# Editing a minibinder against an F5/8 type C domain-containing protein

The target is an F5/8 type C domain-containing protein from a marine sediment metagenome, possibly just one domain of it.

Target sequence: MPDIVYGKSVQSYTAWATETAYELNGYRVPTTDNGLCYKCTTAGTSGETEPNWIAKVGGTVVDGSAVWTCEEKAAAPNPLSVRLSVEGQGGAPSKDVWLKSDGNVTFLVEVSYTGGDGTWRKLASVNVNNTEKFQQYSTPYPHMKVSTETSASNEIEVVAGE

Starting binder: DMEPTFAIPDDAKVTYTTTGDRRFDVEVAGGKVTVTLRDRSDEPFDQTFNFTVNGRTAEFRIRRR

Structure prediction before any mutation:
Amino acid sequence: MPDIVYGKSVQSYTAWATETAYELNGYRVPTTDNGLCYKCTTAGTSGETEPNWIAKVGGTVVDGSAVWTCEEKAAAPNPLSVRLSVEGQGGAPSKDVWLKSDGNVTFLVEVSYTGGDGTWRKLASVNVNNTEKFQQYSTPYPHMKVSTETSASNEIEVVAGE
Amino acid sequence: DMEPTFAIPDDAKVTYTTTGDRRFDVEVAGGKVTVTLRDRSDEPFDQTFNFTVNGRTAEFRIRRR
């Protein structure tokens, strides 16, 4: 079975749901987007009906036994970068790269002999627009890194096989 | 070795859960999250990390045979 490194970054918040248990520090957004997010500051179960979401940062909302505090949406976890390094003397086998995005994203494929800062070389740029693409690379470099700068949700899978 | 990383805002709040029993260090520093294998065993593994970063999610899966 091959070695795999997979990464996924989800850029959207999850919508509030009725009669759902929420834990402290979980985040939700209204089912109709108002541009804000809400942090669960008292753990509990949401009510049968969606609460009236206060649109003021720092304001609180009671929702069944849960309490939410309004916040500005934070920066997403971006850029995503995954790296697969096959060190040792077996060489650098071919690598399969599977890419997916929920938007227009350009992925950067880089390789390195050492994996150190300043040693990375561009192998390819791959544009993926709300779809998925499969790429296959044969390279003697033992380190491969696939990354992007994006706010769109994306997935990267790098496989080193025999 | 495998060293999956992702970039984060400087003051991001990061929590995670993981599946599997291999010992990994999860470092949150320098504007990124880095997962490093600490166990020197040659045993195969297949381990998933589920991160929450400022209320959004990220995931790594690392498998070595």

Every structure and binding outcome here is predicted from modelled complexes, not measured.

## 1. Positions 56, 60 and 61

True or false: R to K at position 56, F to L at 60 and R to Y at 61 strengthen predicted binding. The template, meaning the best design so far, is the starting binder. In its sixth strand, R56 hydrogen-bonds to the backbone of target Q11 and touches Y13 and P77, F60 covers target G7, and R61 pairs its backbone with target Y6.

False; predicted binding gets far weaker. The mutant has no reliable placement, and no single edit can be blamed.

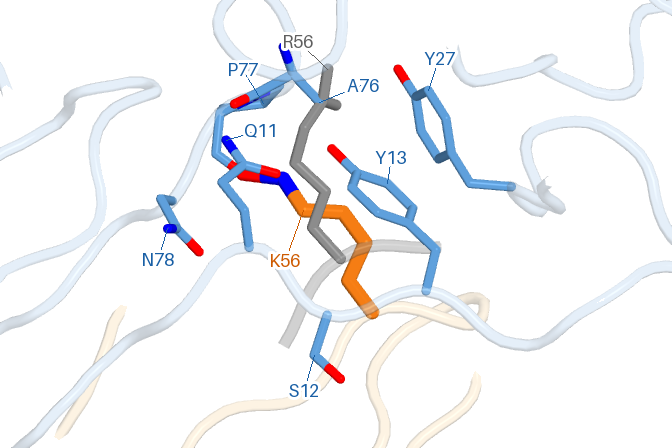
R to K at position 56 near target Q11, Y13 and P77, with the old side chain gray, the new one orange and target residues blue. Throughout, dashed lines are the polar contacts of just the one model drawn; the text goes by what most predictions agree on, which may be fewer bonds.

## 2. Position 60

Following F to Y at position 60, where the ring rests on target G7, how does the mutant compare with the template?

It is predicted to bind worse, with an uncertain pose. Glycine leaves room for a ring to lie against the backbone, and tyrosine's added hydroxyl may be hard to bury there.

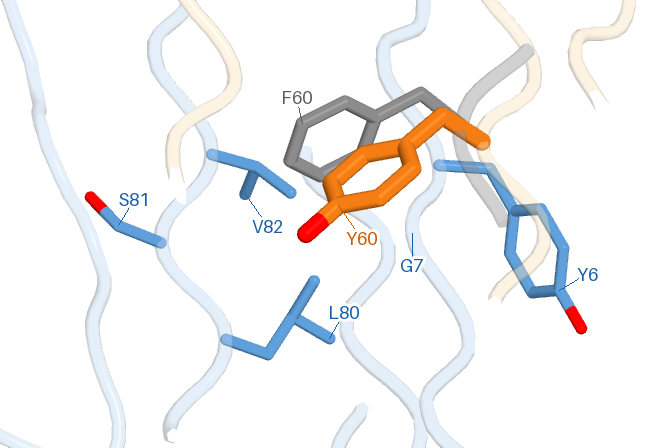
F to Y at position 60 near target G7, L80 and V82.

## 3. Positions 60, 64 and 65

Do F to M at position 60, R to K at 64 and R to E at 65 damage binding? The old residues touch target G7, D3 and M1, respectively.

They do; predicted binding suffers, and no dependable pose emerges. Losing the ring or placing glutamate near the acidic target D3 could each contribute.

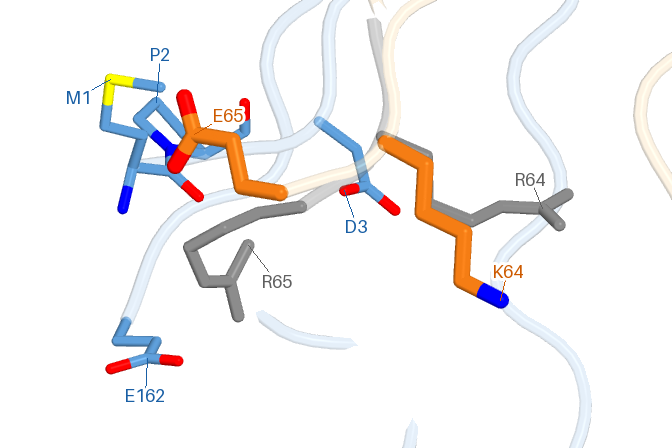
The edits at 64 and 65, overlaid on the template's pose, near target M1, D3 and E162.

## 4. Position 63

Would the binder bind better or worse after R to H at position 63? R63 lies against target I4, and their backbones hydrogen-bond.

Worse, apparently: the model cannot settle on a pose. Histidine offers the same backbone groups, so arginine's reach or charge probably matters.

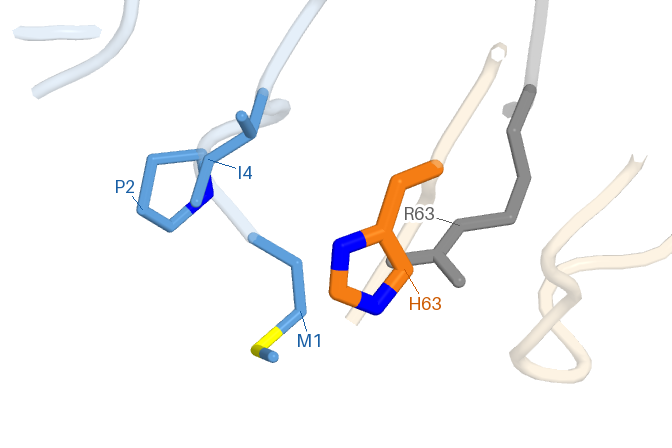
R to H at position 63 near target M1, P2 and I4.

## 5. Positions 58, 61 and 63

Is it true that A to L at position 58, R to N at 61 and R to Y at 63 would impair recognition? A58 grazes target K8 and S9, while the arginines pair with target Y6 and I4.

True, predicted recognition is impaired, and the placement is unreliable. Losing the long arginine side chains along the paired strand is a plausible cause.

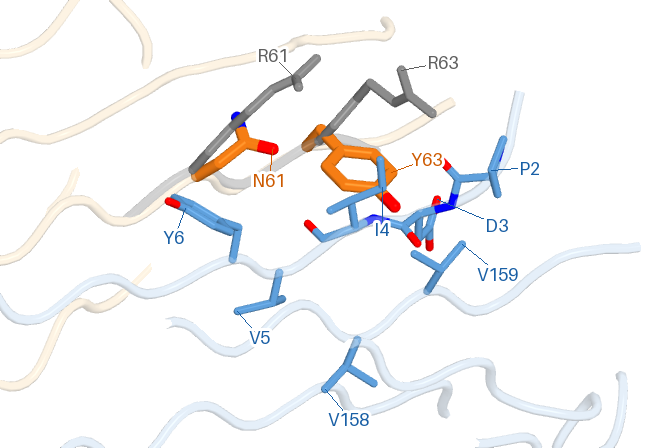
The edits at 61 and 63, overlaid on the template's pose, near target I4 and Y6.

## 6. Positions 55 and 60

Would G to I at position 55 with F to H at 60 count as affinity-maturing? Loop residue G55 brushes target Y27, and F60 covers target G7.

No, predicted affinity erodes sharply, leaving no trustworthy pose. Isoleucine may strain the loop, and histidine may be too polar to replace phenylalanine.

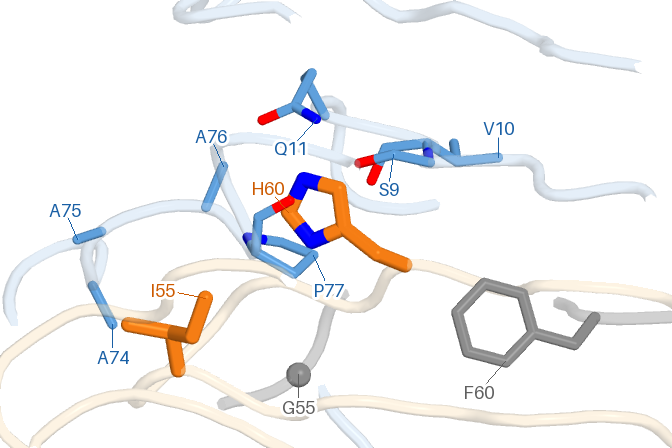
The edits at 55 and 60, overlaid on the template's pose, near target S9, Q11 and P77.

## 7. Positions 3, 7 and 55

True or false: E to K at position 3, A to Q at 7 and G to Q at 55 strengthen binding. E3 forms a salt bridge with target R83, while A7 and G55 only skim target P79 and Y27.

False; predicted binding is essentially unchanged, so the template stays. The pose shifts and the salt bridge disappears, but Q7 makes a backbone hydrogen bond with target P79. Q55 makes only glancing contacts. Gains and losses may cancel.

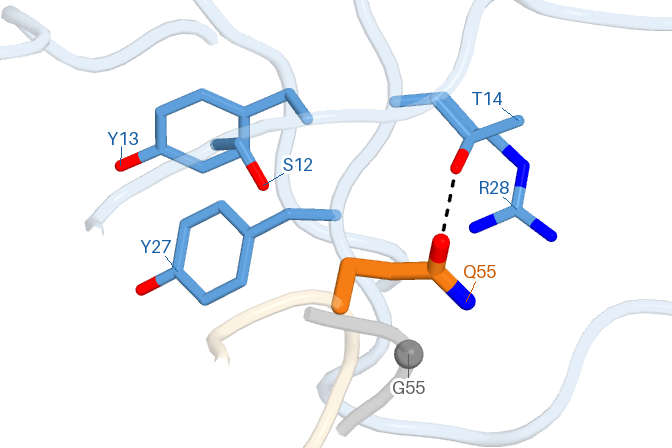
G to Q at position 55, with the template overlaid on the new pose, near target S12, Y13 and Y27.

## 8. Positions 53 and 58

Following V to Y at position 53 and A to N at 58, how does the mutant compare? V53 has no steady target contact, and A58 grazes target K8 and S9.

It is predicted to bind comparably and is not kept. N58 hydrogen-bonds to target Q11 and N78, and Y53 brushes Q11. In the shifted pose, binder N54 and G55 gain backbone bonds to the target while E59 loses its own, apparently an even trade.

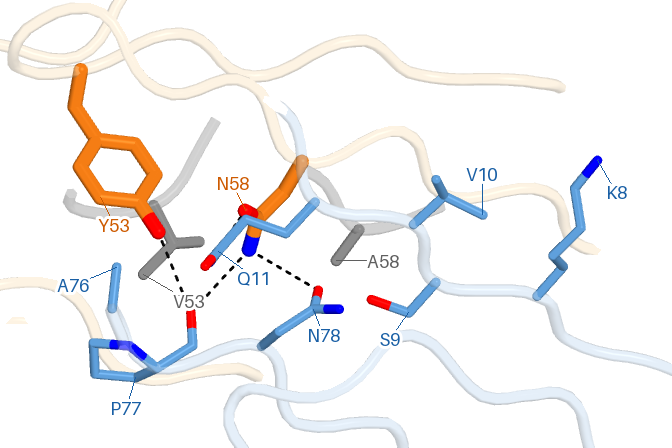
The edits at 53 and 58 near target S9, Q11 and N78.

## 9. Position 64

Does R to Y at position 64, where arginine leans on target D3, damage binding?

It does; predicted binding suffers. Y64 hydrogen-bonds to the backbone of target M1 and touches M1 and P2, and binder K13 gains a salt bridge with target E23. These gains do not explain the decline, though losing positive charge near target D3 might.

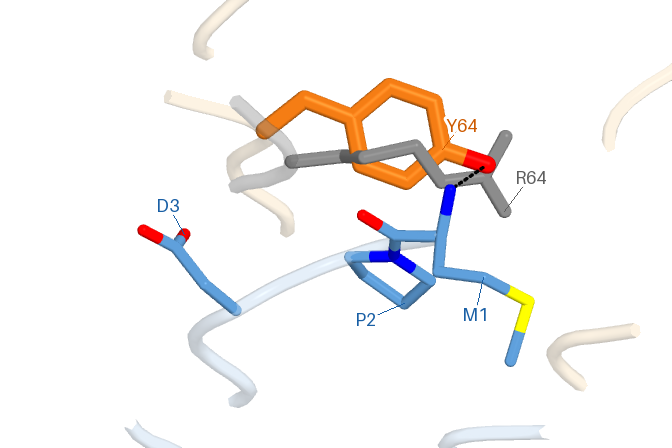
R to Y at position 64, with the template overlaid on the new pose, near target M1, P2 and D3.

## 10. Position 59

Would the binder bind better or worse after E to L at position 59? E59 lies against target Y6 and pairs its backbone with target K8.

Neither; binding is expected to be similar, and the template stays. L59 keeps both interactions, suggesting that the charge here is dispensable.

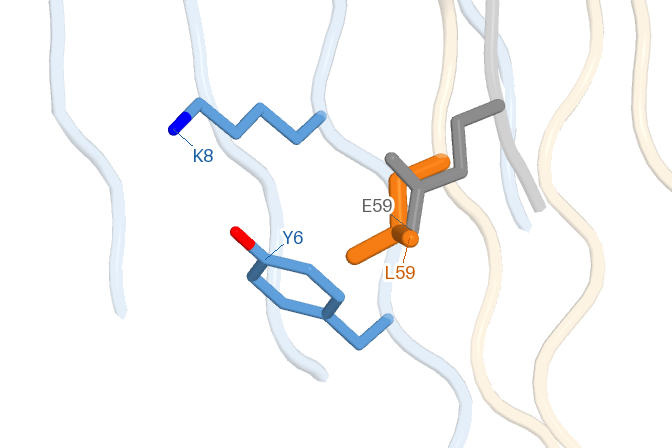
E to L at position 59 near target Y6 and K8.

## 11. Positions 3, 59 and 63

Is it true that E to R at position 3, E to A at 59 and R to F at 63 would impair recognition? E3 forms a salt bridge with target R83, and E59 and R63 rest on target Y6 and I4.

True, predicted recognition is badly impaired, with no credible pose. An earlier mutant tolerates a positive charge at 3, so suspicion falls more on the strand edits.

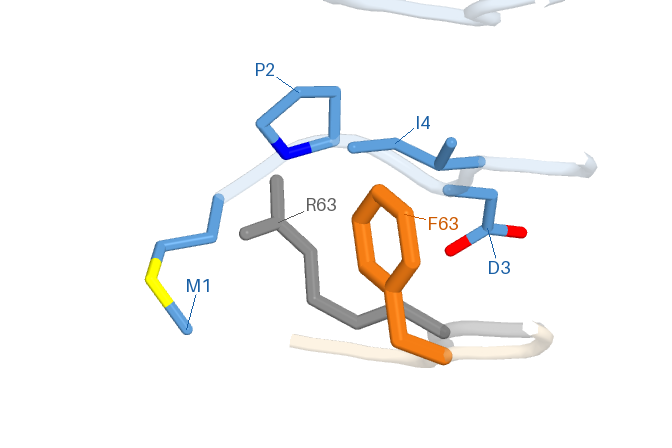
R to F at position 63, overlaid on the template's pose, near target D3 and I4.

## 12. Position 58

Would A to E at position 58, which lightly touches target K8 and S9, be affinity-maturing?

No, predicted affinity erodes and the pose becomes uncertain. Despite the nearby target lysine, this spot may be too enclosed for a charged group.

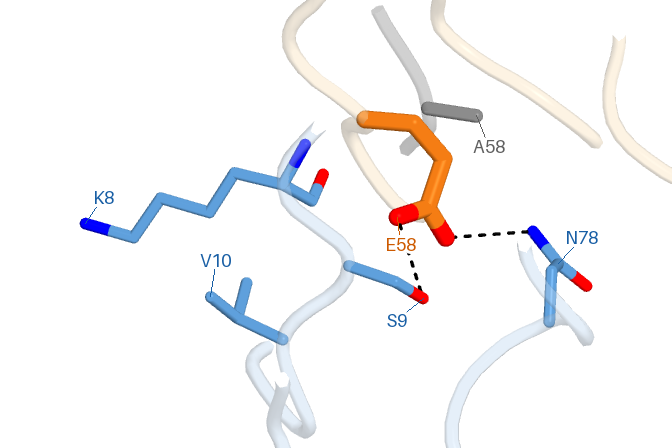
A to E at position 58 near target K8, S9 and N78.

## 13. Positions 61 and 63

True or false: R to M at position 61 and R to Q at 63 strengthen binding. These arginines pair with and lie against target Y6 and I4.

False; predicted binding gets far weaker, without a reliable placement. Both replacements are fairly long but neutral, hinting that arginine's charged tip matters at one or both positions.

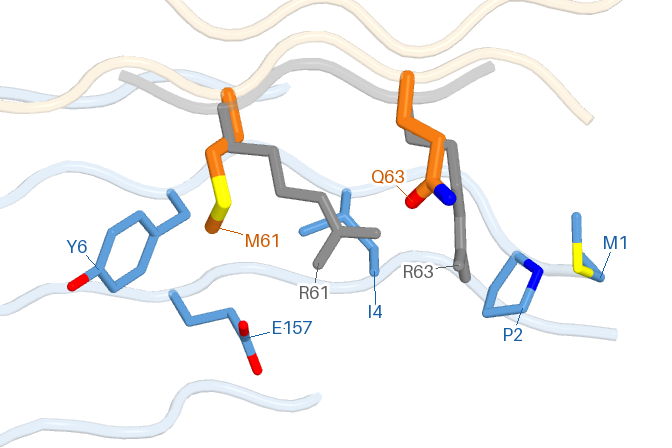
The edits at 61 and 63, overlaid on the template's pose, near target I4, Y6 and E157.

## 14. Positions 56 and 59

Following R to G at position 56 and E to D at 59, how does the mutant compare? R56 reaches target Q11, Y13 and P77, while E59 touches target Y6 and pairs with K8.

It is predicted to bind better and becomes the template. The pose shifts, and binder G55 and G56 form backbone hydrogen bonds with target S12. D59 keeps its pairing but leaves target Y6. Glycine may let the backbone approach more closely, although neither edit is tested alone.

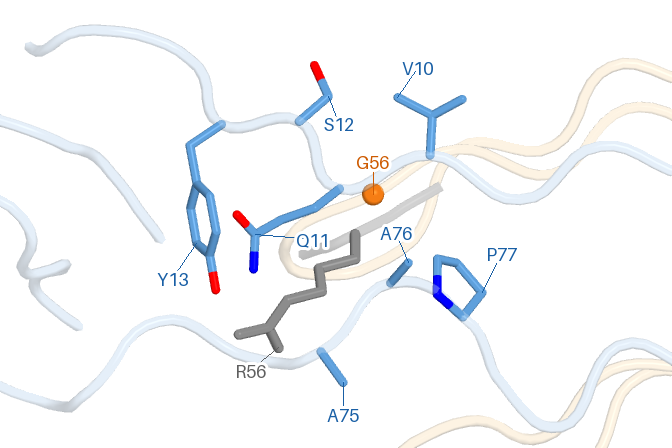
R to G at position 56 near target Q11, S12 and P77.

## 15. Positions 7 and 56

Do A to E at position 7 and G to R at 56 damage binding? In the new template, A7 touches and pairs with target P79, and G56 pairs with target S12.

They do; predicted binding suffers greatly, and no dependable pose remains. Arginine may obstruct the close approach to target S12, but this mutant cannot separate the edits.

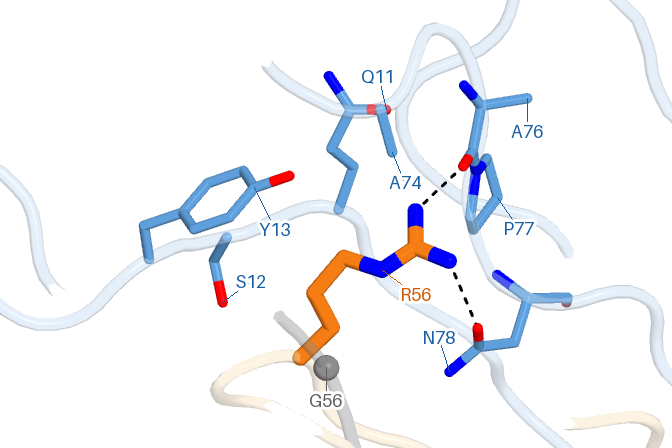
G to R at position 56 near target Q11, S12 and Y13.

## 16. Positions 5 and 53

Would the binder bind better or worse after T to Q at position 5 and V to L at 53? T5 pairs its backbone with target S81, and V53 now touches target P77.

Neither; predicted binding is similar, so the template stays. L53 preserves the nonpolar contact, while Q5 only grazes target S81, suggesting that this backbone bond is not essential.

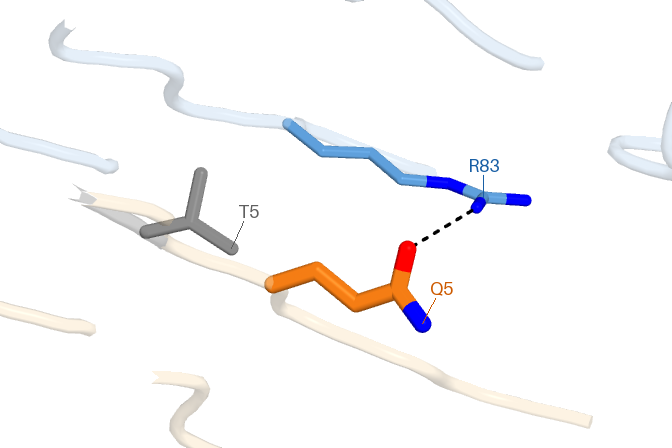
T to Q at position 5, with the template overlaid on the new pose, near target R83.

## 17. Positions 2, 58 and 59

Is it true that M to R at position 2, A to V at 58 and D to E at 59 would impair recognition? M2 touches target D3 and L84, A58 touches target P77, and D59 pairs with target K8.

Not true; predicted recognition improves, and this mutant becomes the template. R2 hydrogen-bonds to the backbone of target S85, V58 nestles against target S9 and N78, and E59 again reaches target Y6. Valine is compact and favors strands, which may help, but the credit is shared.

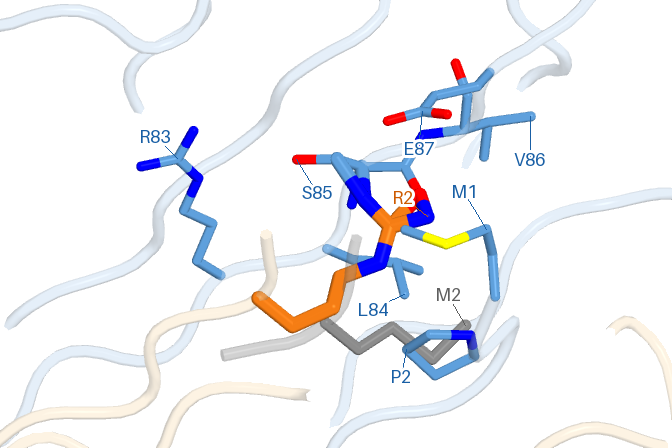
M to R at position 2 near target L84, S85 and E87.

## 18. Position 7

Would A to E at position 7 alone be affinity-maturing? A7 touches target P79 and hydrogen-bonds to its backbone.

Yes, predicted affinity rises, and the edit is kept. E7 retains both interactions, so its own contacts do not explain the gain. Elsewhere, binder G56 regains its backbone bond with target S12, while V58 leaves target N78. The result points to R56 as the likelier problem in mutant 15, though the templates differ.

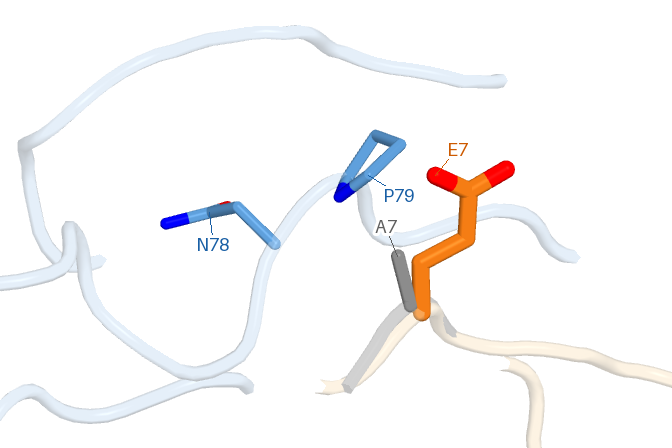
A to E at position 7, with the template overlaid on the new pose, near target N78 and P79.

## What this target wants

Mutant 18 is the best design overall, with a confidently modelled interface and far better predicted binding than the start. It carries M to R at position 2, A to E at 7, R to G at 56 and A to V at 58.

Final binder: DREPTFEIPDDAKVTYTTTGDRRFDVEVAGGKVTVTLRDRSDEPFDQTFNFTVNGGTVEFRIRRR

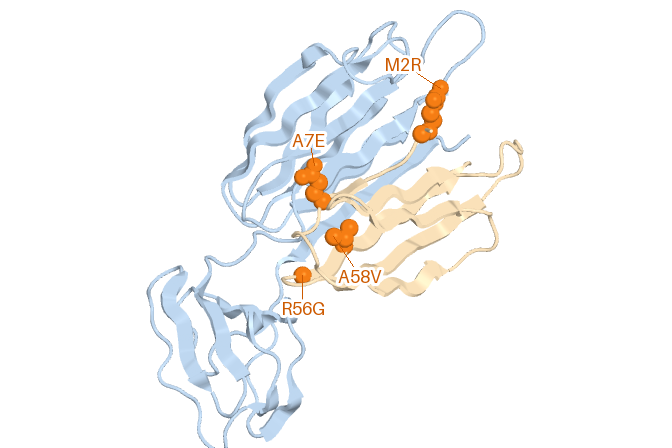
The final complex, with the target pale blue, the binder pale orange and the side chains that differ from the start as orange spheres.

The predictions favor a binder that pairs backbone to backbone with the target. Binder positions 55 to 63 run along target S12 to D3, while binder T5 and E7 pair with target S81 and P79. Binder D11, K13 and R65 add salt bridges to target K39, E23 and D3.

The favored side chains are glycine at 56, a compact, uncharged residue such as valine at 58, and phenylalanine at 60, against target G7, L80 and V82. Position 59 takes glutamate or leucine beside target Y6, and glutamate suits 7 in the final setting. Arginines are best kept at 61, 63 and 64, although 61 is never edited alone.

The predictions argue against glutamate at 58, tyrosine at 60 or 64, and histidine at 63. Every mutant that replaces F60, R61 or R63 is predicted to bind worse.